Designing a nanobody against an archaeal DUF47 family protein

An exposed phenylalanine sits amid a largely helical site on this archaeal DUF47 family protein, with charged side chains around its ring. The binder is a 115-residue nanobody, and numbering runs sequentially along each chain rather than following an antibody scheme. All structures and binding outcomes here come from computation, not measurement.

Target: MEDKYVDWEDIVKRLSSSIEGYVGYDKPDERAISDRALRSFSIARLEEARKLLDEVGRILTDQGFLDTGRRMFDLRDRVKDLINTLGSEEHLKNKFFKKRKISEEVVSEVVYLDNKIVKDVNELTFTIDKLYAEIEGGAVRGLGVYIFNISKIIERIKENIGKRSERIVLR

Starting binder: QVQLVESGGALVQPGGSLRLSCAASGFTVSSVIIRWYRQAPGKEREWVAGMLPGDGATSYEDSVKGRFTISRDDARNTVYLQMNSLKPEDTAVYYCNVWDGKNYWGQGTQVTVSS

Problem. Say we engineer N103S into the binder's CDR3 loop. Gain, loss, or no real change in predicted binding?

Solution. Gain, and the swap is kept. Asparagine hydrogen-bonds to target Y132 and E136 and rests against the tyrosine, whereas the shorter serine only grazes both. These contacts do not explain the improvement.

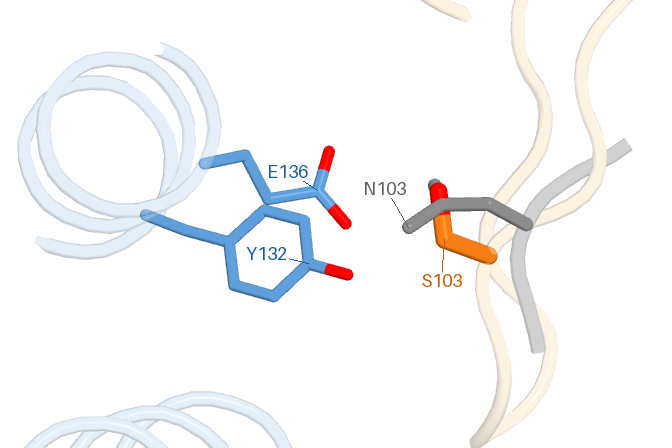
N103S beside target Y132 and E136, with the old side chain gray, the new one orange and target residues blue. Each close-up shows one of several predicted models, with close polar atoms joined by dashes; the text counts only contacts that most of the models share.

Problem. True or false: I33Q in CDR1 with L52P in CDR2 would cost some predicted binding.

Solution. True, a great deal. Binder L52 lies against target R45, N122, T125 and F126, while binder I33 only brushes the site. The variant has no reliable placement. Proline may remove packing or distort the loop, but the swaps cannot be judged separately.

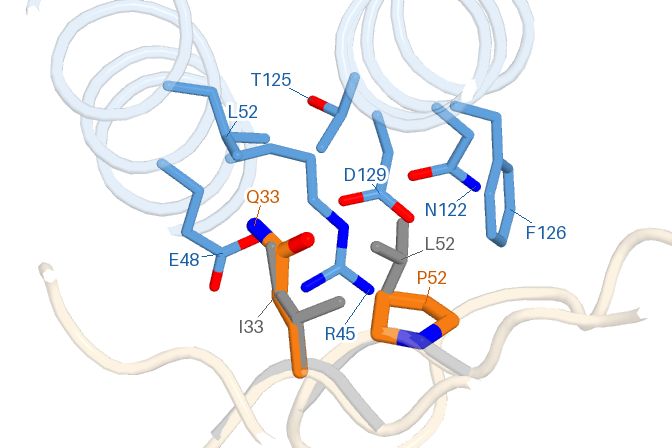
I33Q and L52P laid onto the earlier pose, near target R45, F126 and D129.

Problem. Is the CDR2 variant S59T predicted to bind more strongly or weakly than the best design so far?

Solution. More weakly. Threonine meets target F126 as serine does, but the binder's framework residue W47 loses its hydrogen bond to target D129. The extra methyl group may nudge the neighboring interface out of alignment.

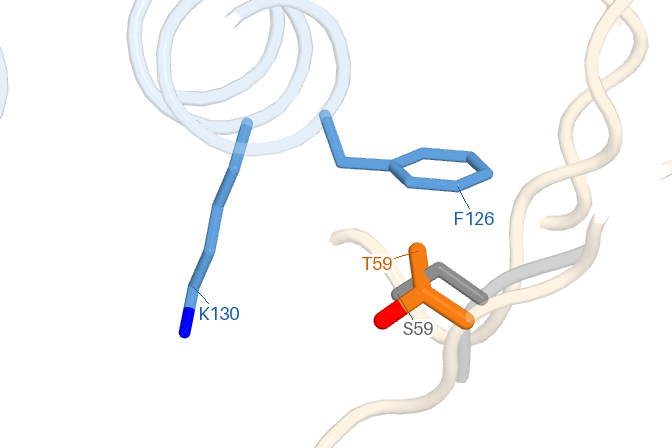
S59T beside target F126 and K130.

Problem. If L52I were made, would you expect a stronger or weaker binder?

Solution. Much weaker. Leucine's contacts with target R45, N122, T125 and F126 give way to an uncertain binding arrangement. Isoleucine is just as large and similarly hydrophobic but branches nearer the backbone, so shape probably matters here.

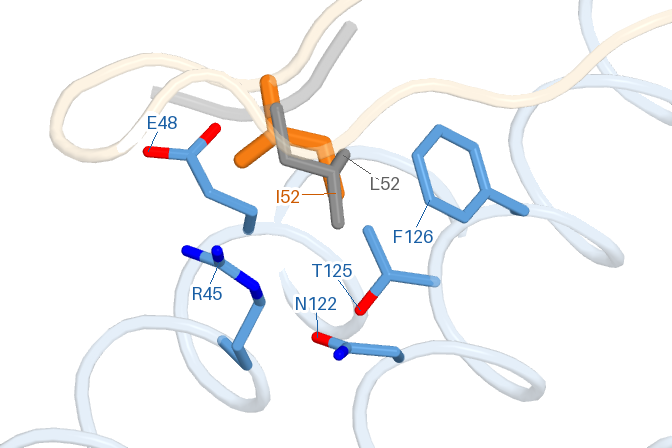
L52I among target R45, N122, T125 and F126.

Problem. After R35K in CDR1 and L52E, is the binder predicted to be worse than the best design so far?

Solution. Yes, far worse. Binder R35 forms a salt bridge with target D129 and leans on target Y132, but the variant finds no dependable fit. Lysine keeps the charge with less reach, while glutamate puts a charge where leucine packs. Either could be responsible.

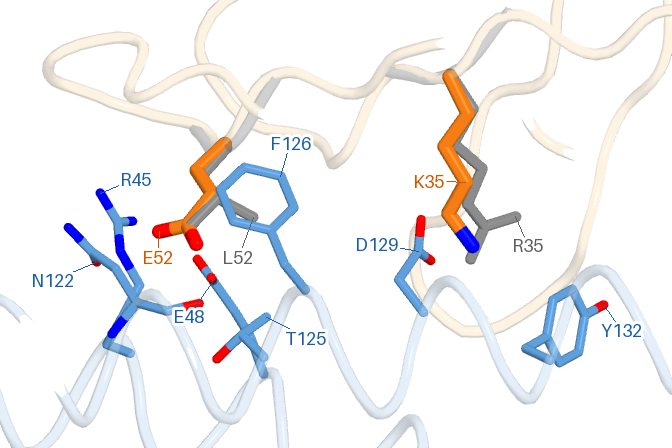
R35K and L52E laid onto the earlier pose, near target R45, F126, D129 and Y132.

Problem. Do the CDR2 swaps G50A and L52F disrupt the modelled association?

Solution. Yes, it weakens. Phenylalanine keeps contact with target T125 and F126 and reaches D129, but gives up R45 and N122. Binder position 50 stays marginal. Elsewhere, binder W47 loses its hydrogen bond to target D129, although binder A57 gains packing with target F126 and binder W99 a hydrogen bond to target Y132. The ring may be an imperfect substitute for leucine, though alanine could contribute.

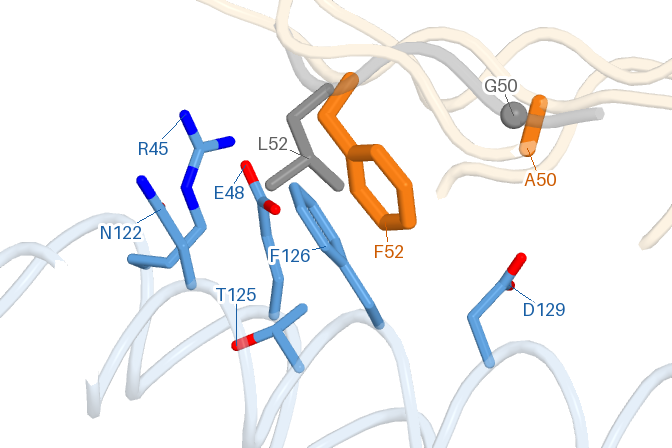
G50A and L52F near target R45, N122, T125, F126 and D129.

Problem. Say we put G50N and M51L into CDR2. Is the prediction gain, loss, or no real change?

Solution. A large loss. Both original residues only skim target F126, yet the variant cannot be placed with any certainty. Lost contacts explain little. Crowding at binder position 50 or a change in loop shape is possible.

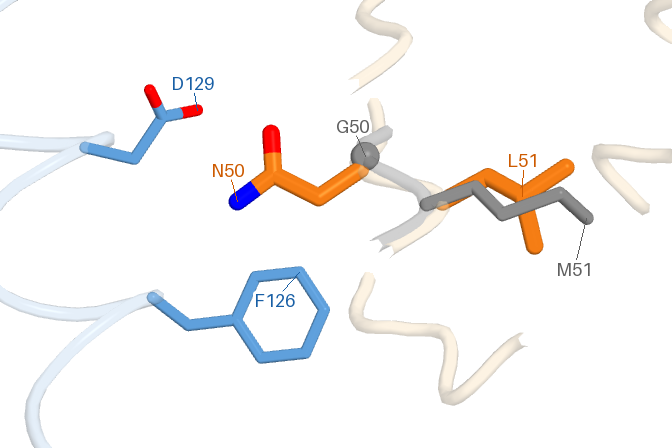
G50N and M51L laid onto the earlier pose, near target F126 and D129.

Problem. True or false: S30G in CDR1 with G54R in CDR2 would reduce predicted binding.

Solution. False; it rises greatly, and both swaps are kept. Binder position 30 has no lasting contact before or after, while position 54 goes from none to resting on target F41. Binder D55 and S59 gain hydrogen bonds to target N122 and K130, respectively, though binder R35 loses packing against target D129. Arginine's reach plausibly extends the interface, but its effect is not isolated.

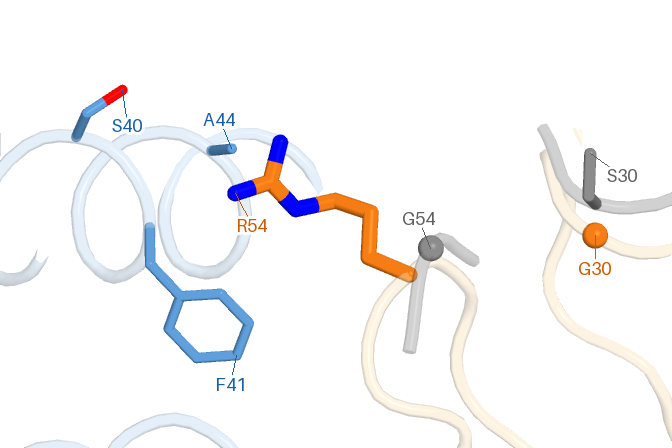
S30G and G54R, with target S40, F41 and A44.

Problem. Is the variant with I33L and S103N a stronger or weaker predicted binder than the best design so far?

Solution. Stronger, and both swaps carry forward. Leucine settles against target D129, which isoleucine hardly reaches, and binder W47 gains packing with target F126. Binder S103 by now hydrogen-bonds to target E136, and restoring asparagine adds a bond to target Y132. Since serine comes out ahead in the earlier comparison, the gain may come from leucine or depend on the changed surroundings.

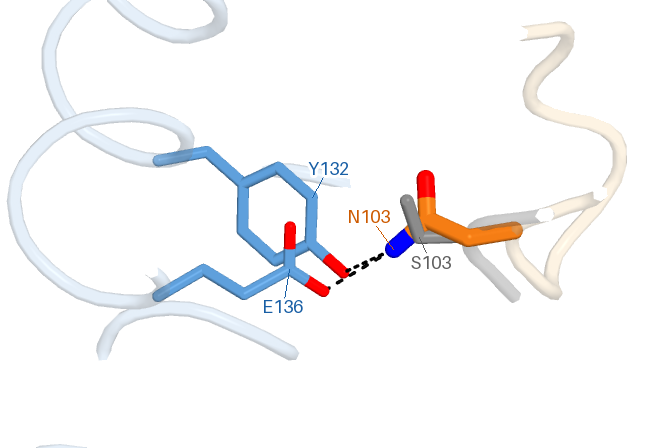
S103N beside target Y132 and E136.

Problem. If L52E and N103L were made, would you expect stronger or weaker binding?

Solution. Far weaker. The variant has no trustworthy position on the target. Glutamate again replaces the leucine beside target F126, and a leucine side chain at binder position 103 cannot hydrogen-bond to target Y132 or E136. Both changes could hurt.

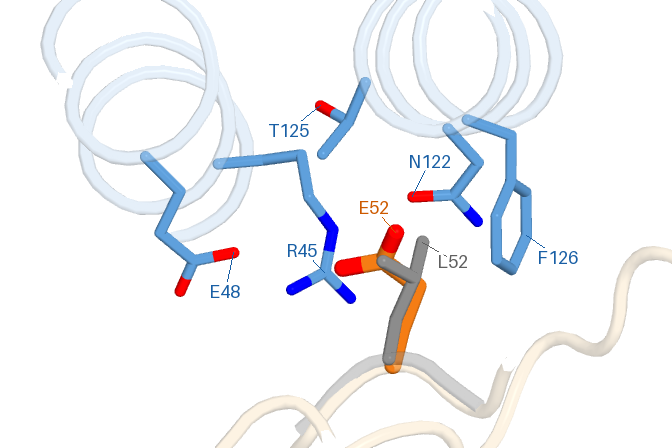
L52E laid onto the earlier pose, near target R45, N122, T125 and F126.

Problem. Is predicted binding worse after G50N and D55M in CDR2?

Solution. Yes, much worse. Binder D55 sits against target S18 and F41, forms a salt bridge with target R45 and hydrogen-bonds to target N122. Methionine cannot reproduce those polar interactions, and no clear binding mode emerges. However, G50N, near target F126, also appears in an earlier large loss, so the cause remains open.

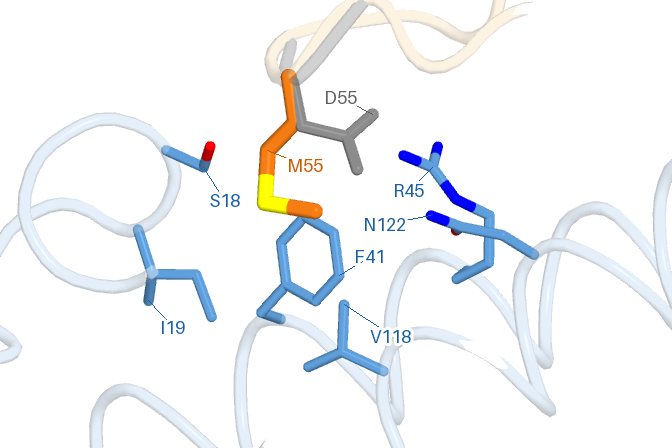
D55M laid onto the earlier pose, near target S18, F41, R45 and N122.

Problem. Does L52W, together with W99L in CDR3, disrupt the predicted association?

Solution. Yes, severely, leaving the binder's placement unresolved. Tryptophan may be too bulky for leucine's space between target R45 and F126. Meanwhile, binder W99 covers Y132 and L52 of the target, and leucine offers less surface for that job. Neither effect is isolated.

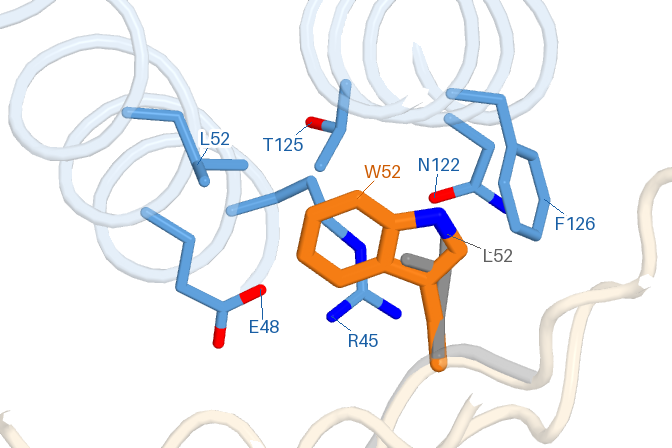
L52W laid onto the earlier pose, near target R45, N122, T125 and F126.

Problem. Say we introduce G50F and S59R. Gain, loss, or no real change in computed binding?

Solution. A large loss. Beforehand, binder G50 and S59 lie by target F126, with the serine hydrogen-bonded to target K130. Afterward the binder shifts: its F50 meets target S108, its R59 meets target W8, and its W47 loses packing with target F126 and the bond to target D129. The larger side chains probably do not fit the original interface.

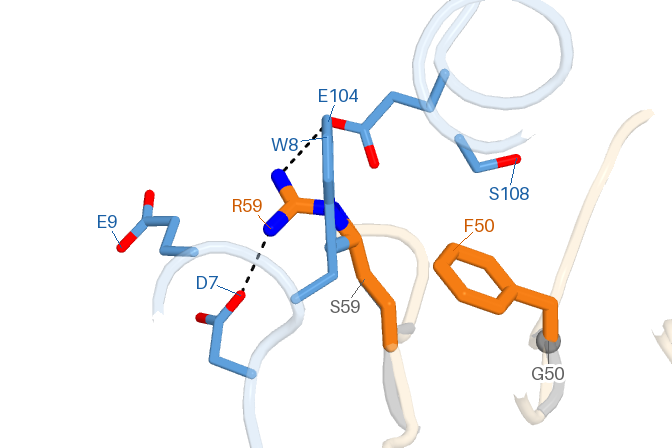
G50F and S59R near target W8 and S108, with the old binder laid onto the new pose.

Problem. True or false: R54L with T58N in CDR2 would cost some predicted binding.

Solution. True, and the cost is large. In the best design so far, binder R54 forms a salt bridge with target E48, despite the nearby positive charge of target R45. Leucine lies against target F41 instead, and binder framework residue E44 picks up target A139. Binder position 58 only grazes target F126 either way. The missing salt bridge is a likely cause, though T58N may contribute.

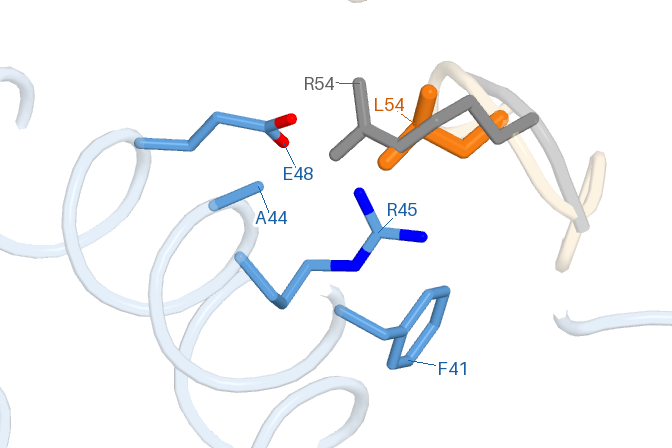
R54L beside target F41, A44, R45 and E48.

Problem. Is the T58I variant expected to be stronger or weaker than the best design so far?

Solution. Neither; it is about on par, and the swap is not kept. Both side chains make only glancing contact with target F126, which suggests that threonine's hydroxyl adds little to binding.

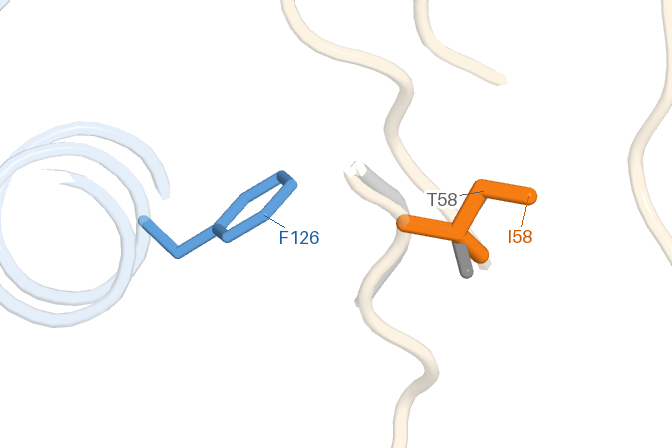
T58I beside target F126.

The best design overall carries S30G, I33L and G54R, with binder position 103 back at asparagine. It is predicted to bind far better than the start, with a well-defined modelled interface.

Final binder: QVQLVESGGALVQPGGSLRLSCAASGFTVGSVLIRWYRQAPGKEREWVAGMLPRDGATSYEDSVKGRFTISRDDARNTVYLQMNSLKPEDTAVYYCNVWDGKNYWGQGTQVTVSS

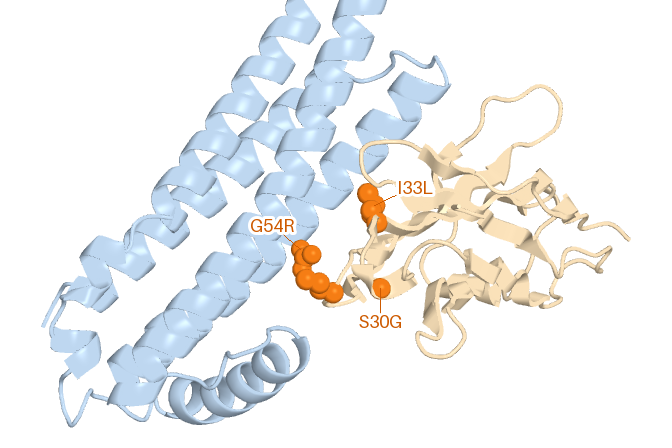
The final complex, with the target pale blue, the binder pale orange and side chains that differ from the start as orange spheres.

The predictions favor a binder whose CDR2 closely fits the surface around target F126 and R45. They prefer leucine at binder position 52, where even isoleucine fares badly, and serine over threonine at 59. Binder R54 and D55 supply charges complementary to target E48 and R45, and glycine seems to suit position 50, although the evidence for these three comes from paired swaps.

Around that center, binder L33, R35 and W47 offer target D129 packing, a salt bridge and a hydrogen bond, respectively. The aromatic binder residues Y37 and W99 cover target A133 and Y132, while a small polar residue at binder position 103 reaches target E136. The predictions argue against adding bulk at binder positions 50 and 59, changing the shape or charge of 52, and trading the charges at 54 and 55 for hydrophobic side chains.